Researcher: The target is a TIGR03792 family protein from Cyanobacteriota: MVIEWLTFEMAPEHRERFIQADTEIWTAALSQYSGFVSKEIWIDPARENQVTAVIRWSTREAWKSIPGDALEPVAQRFNQALEFDYEMVESREFQVRRFPTTT

The starting binder is a nanobody, numbered sequentially along its chain: QVQLVESGGGLVQAGGSLRLSCAASGFTGFIFGSGWYRQAPGKQRELVAAITVNGDTEYGDSVKGRFTISRGNAKNTVYLQMNSLSVEDTAVYYCARGVWSIDDYSNPGNWNYWGQGTQVTVSS

Backbone model:
């Protein structure tokens, strides 16, 4: 299992709209791929201008095999829906070393 | 429409320095990384330098220690500082940007946008 960790910055008044559009457009599109496991949105209460997306992929190959041509229309639709500027400031990849114990 | 425009190329004597700039316009959304490539006559286009959104850098072996890639304050601009130039650095230099995560910066197919190139000529 691989984690895609993305941090975005925008004006604080746009953060809730960003999260809503991300769910409606990005999460909806990515959830159609068999390698997609889950996605969470994290906020740091001390950093009102930031949103972190945490995406779980079953394997790195399943994630990396998604063609950019398939993702580009999703990105265009997302950007058009926002009507404000944002920036990605961090993009990281993690491999899950230990999984949480379920009860 | 995304456009990348290189500037700062020209003629320089061996041992000299140049600073290339790459400005982006018409871009909305996010970028994983930015890079500089070069192509000398009769050769394949090769990676010179790359920088990611995290600030991680990679350099071609022949330029390591002489060239420095950096991002401008406006983040729409990427620079290549070229020091200790030699005639072997003569090439057309291209700026590139990748939107998606890149595994191999040396593969030109992994970059989504390219500039038109700027000529760098190093005289002996």
């Amino acid at each position: 299992m691989v984690i895609e960790w993305l941090t975005f910055e925008m004006a604080p008044e746009h953060r809730e709209r960003f999260i809503q559009a991300d769910t409606e457009i990005w999460t909806a599109a990515l959830s159609q791929y068999s390698g997609f496991v889950s996605k969470e949105i994290w906020i740091d209460p001390a950093r009102e201008n930031q949103v972190t997306a945490v995406i779980r992929w079953s394997t790195r190959e399943a994630w990396k095999s998604i063609p950019g041509d398939a993702l580009e229309p999703v990105a265009q639709r997302f950007n058009q829906a926002l009507e404000f500027d944002y920036e990605m400031v961090e993009s990281r990849e993690f491999q899950v070393r230990r999984f949480p114990t379920t009860t | 429409q995304v456009q990348l425009v290189e500037s700062g190329g020209g003629l320089v004597q061996a041992g000299g320095s140049l600073r290339l700039s790459c400005a982006a316009s018409g871009f909305t959304g996010f970028i994983f990384g930015s890079g500089w490539y070069r192509q000398a006559p009769g050769k394949q286009r090769e990676l010179v330098a790359a920088i990611t959104v995290n600030g991680d850098t990679e350099y071609g072996d022949s330029v390591k220690g002489r060239f420095t890639i950096s991002r401008g304050n406006a983040k729409n601009t990427v620079y290549l500082q070229m020091n200790s130039l030699s005639v072997e650095d003569t090439a057309v230099y291209y700026c590139a940007r990748g939107v998606w995560s890149i595994d191999d910066y040396s593969n030109p197919g992994n970059w989504n946008y390219w500039g038109q190139g700027t000529q760098v000529t190093v005289s002996s």

Modeller: All structures and binding effects here come from a model's predictions of the interface, not from measurements.

Researcher: What happens with leucine in place of the binder's Thr28 in CDR1 and lysine in place of Trp100 in CDR3? Thr28's backbone hydrogen-bonds to target Asn79, while Trp100 rests against target Trp26, Gly68 and Leu71.

Modeller: Predicted affinity decreases sharply, so the starting design stays. The binder cannot be placed reliably, leaving no contacts to interpret, and neither substitution can be blamed alone.

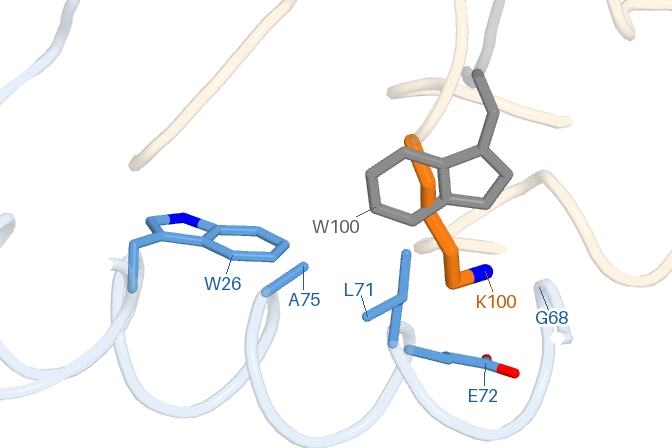
Lysine in place of Trp100 near target Trp26, Gly68 and Leu71, with the old side chain gray, the new one orange and target residues blue. Throughout, dashed lines are the polar contacts of just the one model drawn; the text follows the consensus of the predictions, so the two can differ.

Researcher: What about histidine in place of Asn54, the CDR2 residue that hydrogen-bonds to the backbone of target Ser91?

Modeller: That is predicted to weaken binding greatly, and no dependable bound arrangement emerges. A bulky ring may be unable to reproduce asparagine's bonding geometry against this target strand.

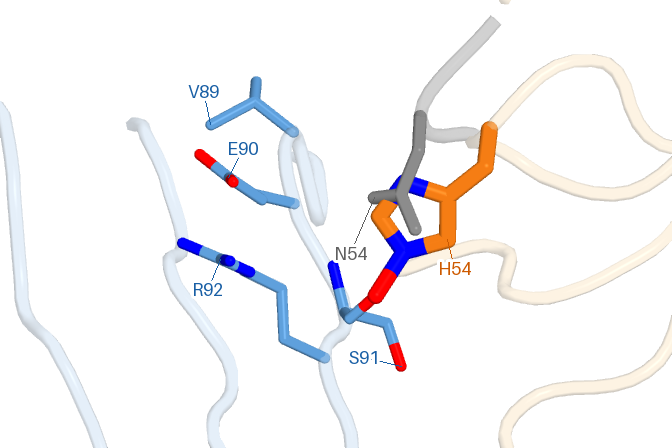
Histidine in place of Asn54, beside target Glu90 and Ser91.

Researcher: And tyrosine in place of Phe30? This CDR1 ring lies against target Phe8, Tyr86 and Met88.

Modeller: Predicted affinity increases, making this the best design so far. Tyrosine keeps those contacts and adds target Trp26. Nearby, binder Thr28 and Gly29 gain hydrogen bonds to the target backbone at Tyr86, and Gly29 also at Met88. The hydroxyl-bearing ring probably seats the loop better while preserving aromatic packing.

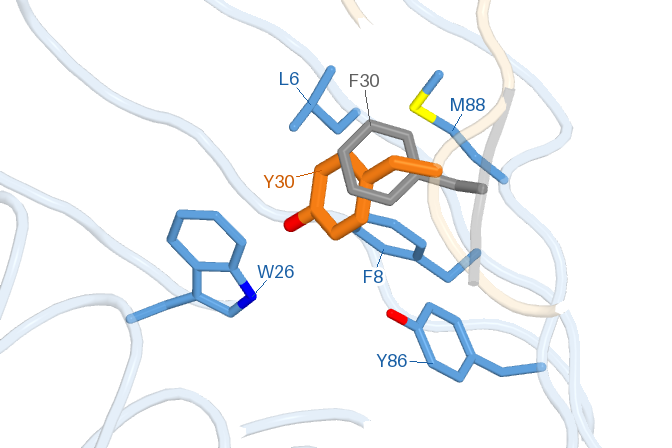
Tyrosine in place of Phe30, among target Phe8, Trp26, Tyr86 and Met88.

Researcher: With Tyr30 carried forward, what does lysine in place of Trp100 do alone? The tryptophan now touches target Trp26, Leu71 and Ala75.

Modeller: It is predicted to strengthen binding and is kept. Lysine hydrogen-bonds to the backbone of target Lys64 and Ile66 and lies against Gly68. The binder shifts: its Phe32 reaches target Leu6 and Met88, and its Val99 reaches target Leu71, although Thr28 and Gly29 lose their bonds to target Tyr86. A flexible amine plausibly suits these backbone carbonyls better than a ring. The earlier loss with lysine may therefore reflect the binder's Leu28 or the absence of Tyr30.

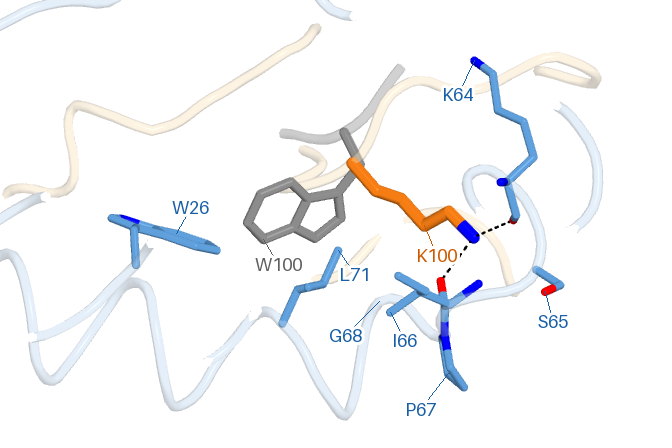
Lysine in place of Trp100, near target Lys64, Ile66 and Gly68.

Researcher: How does asparagine in place of Tyr30 fare? The tyrosine contacts target Phe8, Trp26, Phe78, Tyr86 and Met88, and its backbone bonds to Tyr86.

Modeller: Predicted affinity decreases relative to the best design so far. Asparagine only grazes the patch, and is probably too small and polar for such an aromatic surface. In CDR3, contact with target Leu71 also passes from Val99 to Lys100.

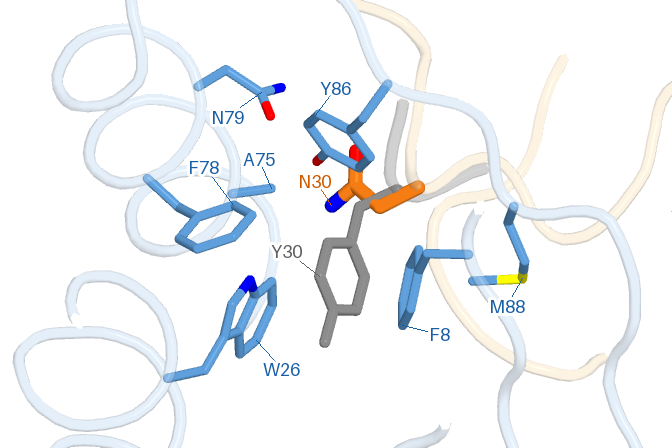
Asparagine in place of Tyr30, among target Trp26, Tyr86 and Met88.

Researcher: Consider histidine in place of Phe32 in CDR1, with tryptophan in place of Lys100. Phe32 touches target Leu6, Met88 and Ser91, and Lys100 bonds to the target backbone.

Modeller: The pair is predicted to weaken binding substantially. His32 hydrogen-bonds to target Ser91 but loses Leu6. Trp100 trades the backbone bonds for packing against target Trp26 and Leu71, and binder Tyr30 loses its packing with target Tyr86 and Met88. Undoing the favorable lysine likely explains part of the loss, and the more polar histidine may add to it.

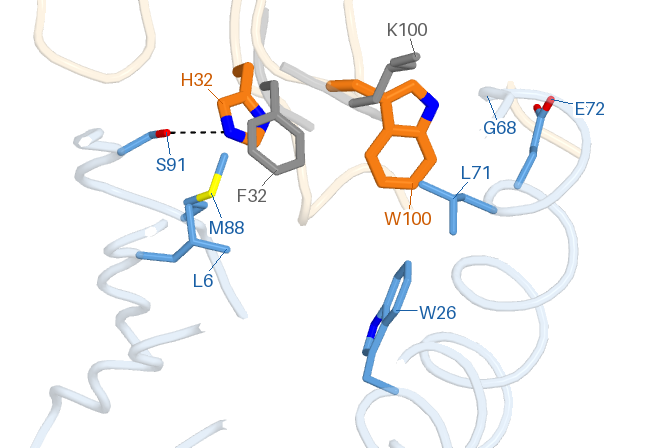
Histidine in place of Phe32 and tryptophan in place of Lys100, with target Trp26, Leu71, Met88 and Ser91.

Researcher: Phe27 in CDR1 only brushes target Asn79 and Tyr86. What comes of threonine in place of Phe27?

Modeller: Predicted affinity is essentially unchanged, so Phe27 stays. Threonine sits against target Asn79 and bonds to it through its own backbone. The ring seems to contribute little that a smaller residue cannot replace.

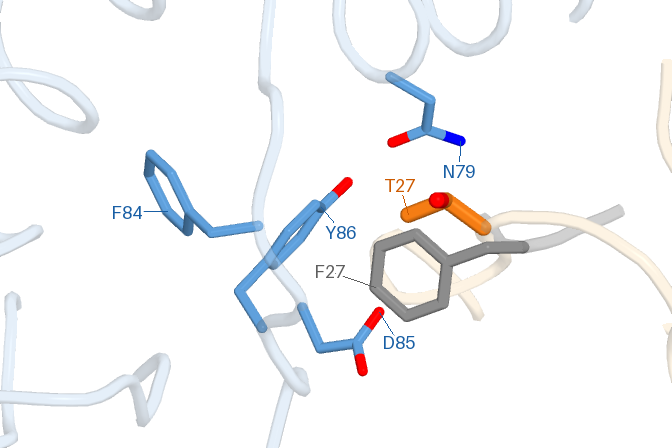
Threonine in place of Phe27, near target Asn79 and Tyr86.

Researcher: What about asparagine in place of that lightly engaged Phe27, plus tyrosine in place of Lys100, which bonds to target Lys64 and Ile66?

Modeller: Together they are predicted to weaken binding. Asn27 meets target Asn79 much as threonine does. Tyr100 touches target Gly68 and Leu71 without the backbone bonds, while binder Val99 and Asn112 lose packing. Losing lysine is the likelier cause, though this design does not isolate it.

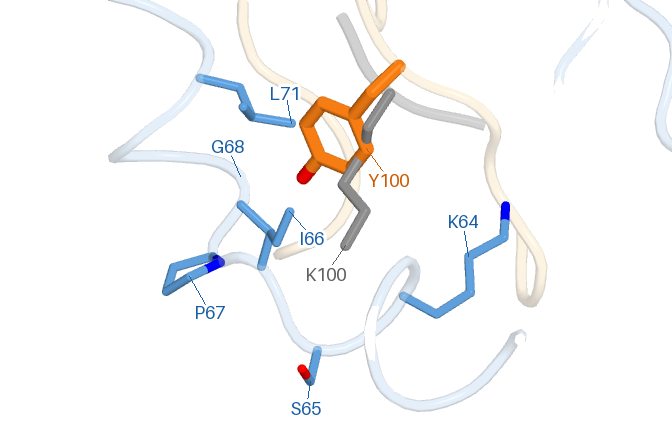
Tyrosine in place of Lys100, near target Lys64, Ile66, Gly68 and Leu71.

Researcher: In CDR2, Val53 lies along the target strand from Met88 to Ser91. What does alanine in place of Val53 do?

Modeller: Predicted affinity decreases. Alanine reaches only target Met88, and a new contact between binder Asn54 and target Glu90 does not compensate. Valine's branches probably cover strand surface that a lone methyl group leaves bare.

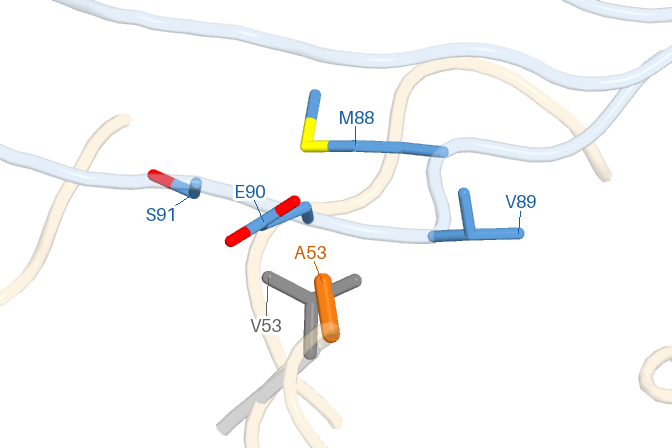
Alanine in place of Val53, along target Met88 to Ser91.

Researcher: Suppose CDR3 has lysine in place of Val99 and proline in place of Asn112. Val99 touches target Leu71 and Glu72, while Asn112 rests on target Gly68 and bonds to its backbone.

Modeller: Predicted affinity decreases steeply, and the binder's placement is too uncertain to read contacts. Proline lacks asparagine's amide and lysine brings charge beside a leucine, so either could contribute.

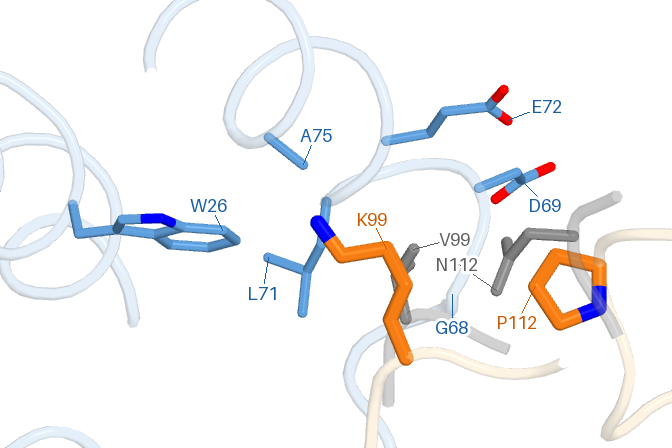
Lysine in place of Val99 and proline in place of Asn112, near target Gly68, Leu71 and Glu72.

Researcher: And lysine in place of Val99 alone, at that same contact with target Leu71 and Glu72?

Modeller: Even alone, it is predicted to weaken binding greatly. Lys99 hardly reaches target Leu71, binder Lys100 loses its packing with target Gly68, and binder Tyr113 loses its hydrogen bond to target Glu72. Despite the nearby negative charge, this helix face appears to prefer a compact hydrophobic partner.

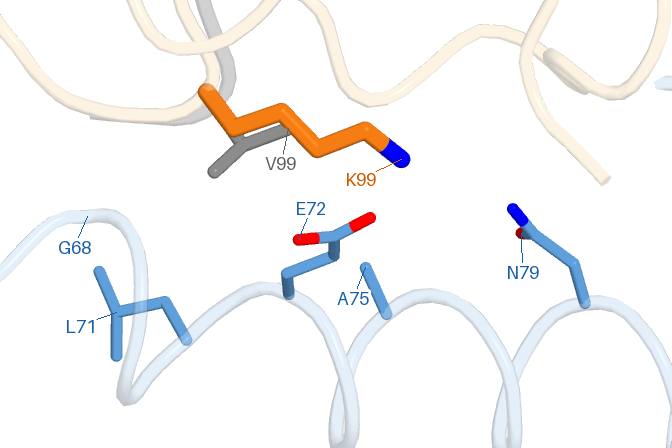
Lysine in place of Val99, beside target Leu71 and Glu72.

Researcher: How about histidine in place of Phe27 and leucine in place of Tyr30? Phe27 skims target Asn79 and Tyr86, while Tyr30 occupies the target's aromatic patch.

Modeller: This combination is predicted to weaken binding. His27 sits more closely against target Asn79 and Tyr86. Leu30 keeps target Phe8, Trp26 and Met88 but loses Phe78 and Tyr86. Hydrophobicity alone may be insufficient at position 30, although histidine's share is unresolved.

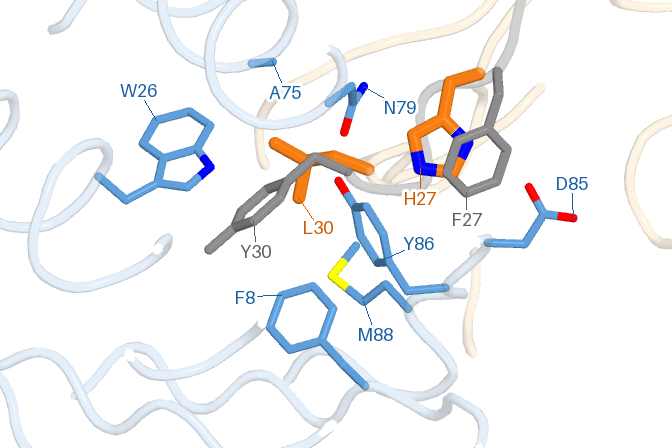
Histidine in place of Phe27 and leucine in place of Tyr30, with target Phe8, Trp26, Asn79 and Tyr86.

Researcher: Take phenylalanine in place of Ile31 in CDR1 and isoleucine in place of Ser101 in CDR3. Ile31 grazes target Met88, and Ser101 hydrogen-bonds to target Lys64.

Modeller: Here predicted affinity decreases. Phe31 remains marginal, while Ile101 exchanges the hydrogen bond for contact with target Trp63. Binder Val53 also loses target Val89 and Ser91. The missing polar bond may matter, but the two substitutions cannot be separated.

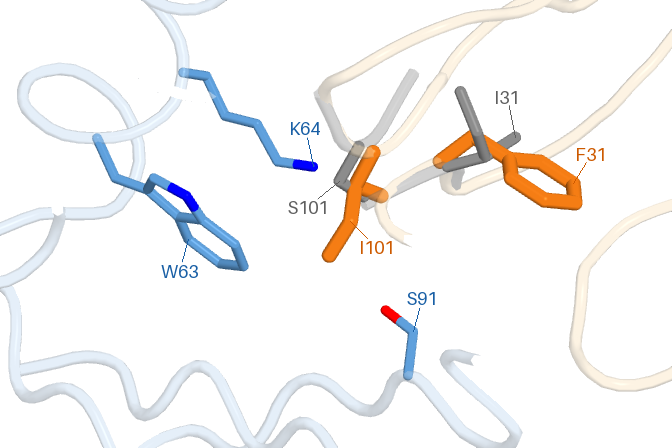
Phenylalanine in place of Ile31 and isoleucine in place of Ser101, with target Trp63, Lys64 and Ser91.

Researcher: What follows from tryptophan in place of Phe27 and glutamate in place of Asn54? Phe27 makes only glancing contacts, and Asn54 bonds to the backbone of target Ser91.

Modeller: A large decrease in predicted affinity. Trp27 lies against target Ala75, Gln76 and Asn79, while Glu54 keeps the backbone bond and touches target Glu90. These added contacts do not explain the loss, though repulsion between the glutamates is one possibility.

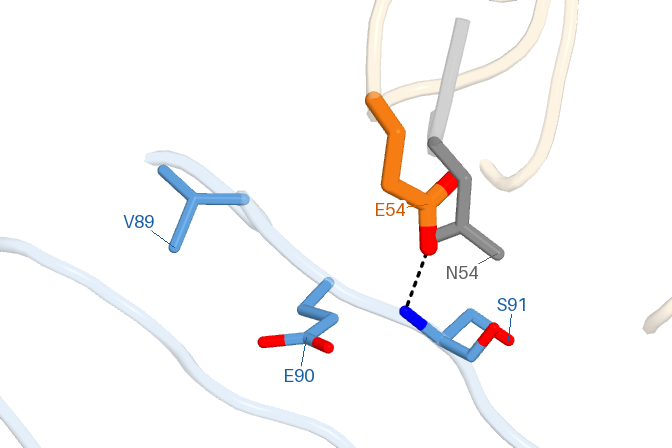
Glutamate in place of Asn54, beside target Glu90 and Ser91.

Researcher: And tyrosine in place of Phe32 with serine in place of Asn112? Phe32 meets target Leu6, Met88 and Ser91, and Asn112 bonds to target Gly68.

Modeller: Predicted affinity stays about level, so neither is kept. Tyr32 retains the packing and adds a hydrogen bond to target Glu4. Ser112 gives up target Gly68, and binder Tyr113 loses its bond to target Glu72. Gains and losses may cancel.

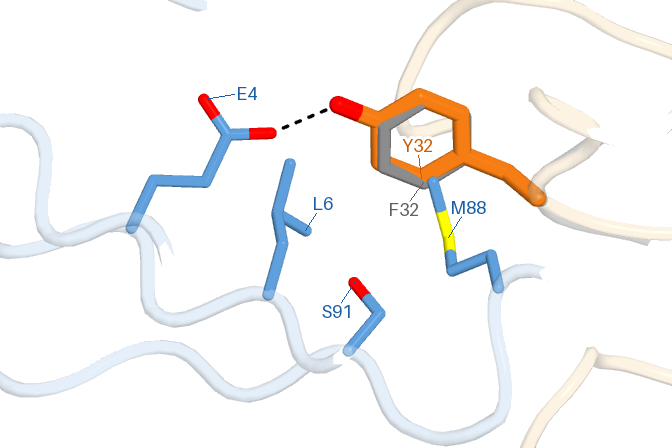
Tyrosine in place of Phe32, among target Glu4, Leu6, Met88 and Ser91.

Researcher: What does tyrosine in place of Ser101 do, at the hydrogen bond to target Lys64?

Modeller: It is predicted to weaken binding. The ring leans on target Trp63 and Lys64 without that bond, and binder Asp103 loses its packing against the same lysine. As the isoleucine design also suggests, a small polar residue probably fits better here than extra bulk.

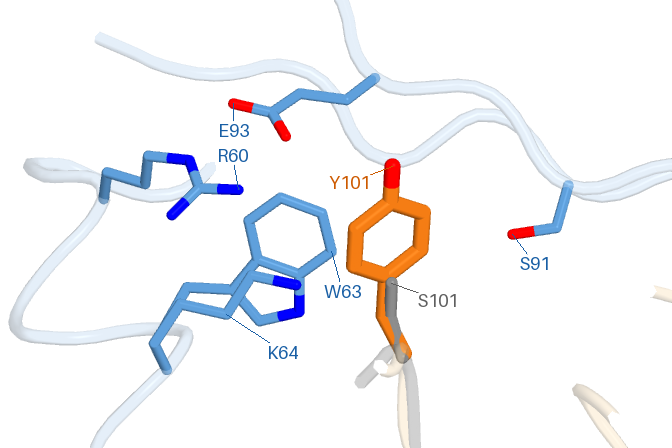
Tyrosine in place of Ser101, near target Trp63 and Lys64.

Researcher: What about tryptophan in place of Phe32 and threonine in place of Gly98? Phe32 touches target Leu6, Met88 and Ser91, while Gly98 in CDR3 has no consistent target contact.

Modeller: The pair is predicted to strengthen binding, and both are kept. Trp32 loses target Leu6 but retains Met88 and Ser91, adding a hydrogen bond to the serine. Thr98 still makes no lasting contact. Binder Tyr30 gains target Ala75, and binder Lys100 gains target Leu71. The indole may usefully combine broad packing with hydrogen bonding, and threonine may stiffen CDR3, but neither can take sole credit.

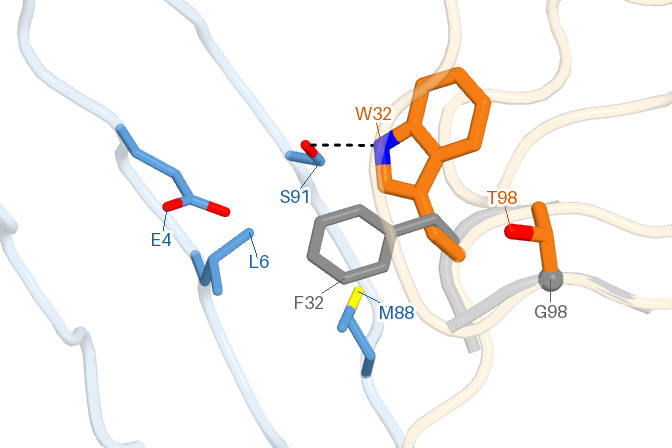
Tryptophan in place of Phe32 and threonine in place of Gly98, with target Leu6, Met88 and Ser91.

Researcher: Which design ranks highest overall?

Modeller: The one carrying Tyr30, Trp32, Thr98 and Lys100, with a confidently modelled interface and predicted affinity far above the start: QVQLVESGGGLVQAGGSLRLSCAASGFTGYIWGSGWYRQAPGKQRELVAAITVNGDTEYGDSVKGRFTISRGNAKNTVYLQMNSLSVEDTAVYYCARTVKSIDDYSNPGNWNYWGQGTQVTVSS

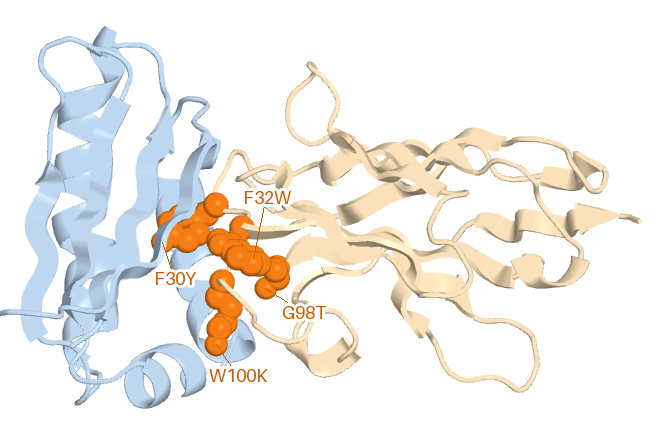
The whole final complex, with the target pale blue, the binder pale orange and side chains that differ from the start as orange spheres.

Researcher: What does this target want from a binder?

Modeller: The predictions favor tyrosine at binder position 30, against target Phe8, Trp26, Tyr86 and Met88. Along the target strand from Met88 to Ser91, they favor the binder's branched Val53, its small hydrogen-bonding Asn54 and a large aromatic at 32, with tryptophan supported only alongside Thr98.

In CDR3, they favor compact, hydrophobic Val99 against target Leu71, Lys100 reaching the backbone of target Lys64 and Ile66 when binder Tyr30 is present, and small, polar Ser101 bonding to target Lys64. Binder Asp103 forms salt bridges with target Arg60 and Lys64, while binder Asn112 and Tyr113 bond to target Gly68 and Glu72, respectively.

Binder position 27 appears more tolerant. The predictions argue against asparagine at 30, alanine at 53, histidine at 54, lysine at 99, and rings that sacrifice hydrogen bonds at 100 or 101.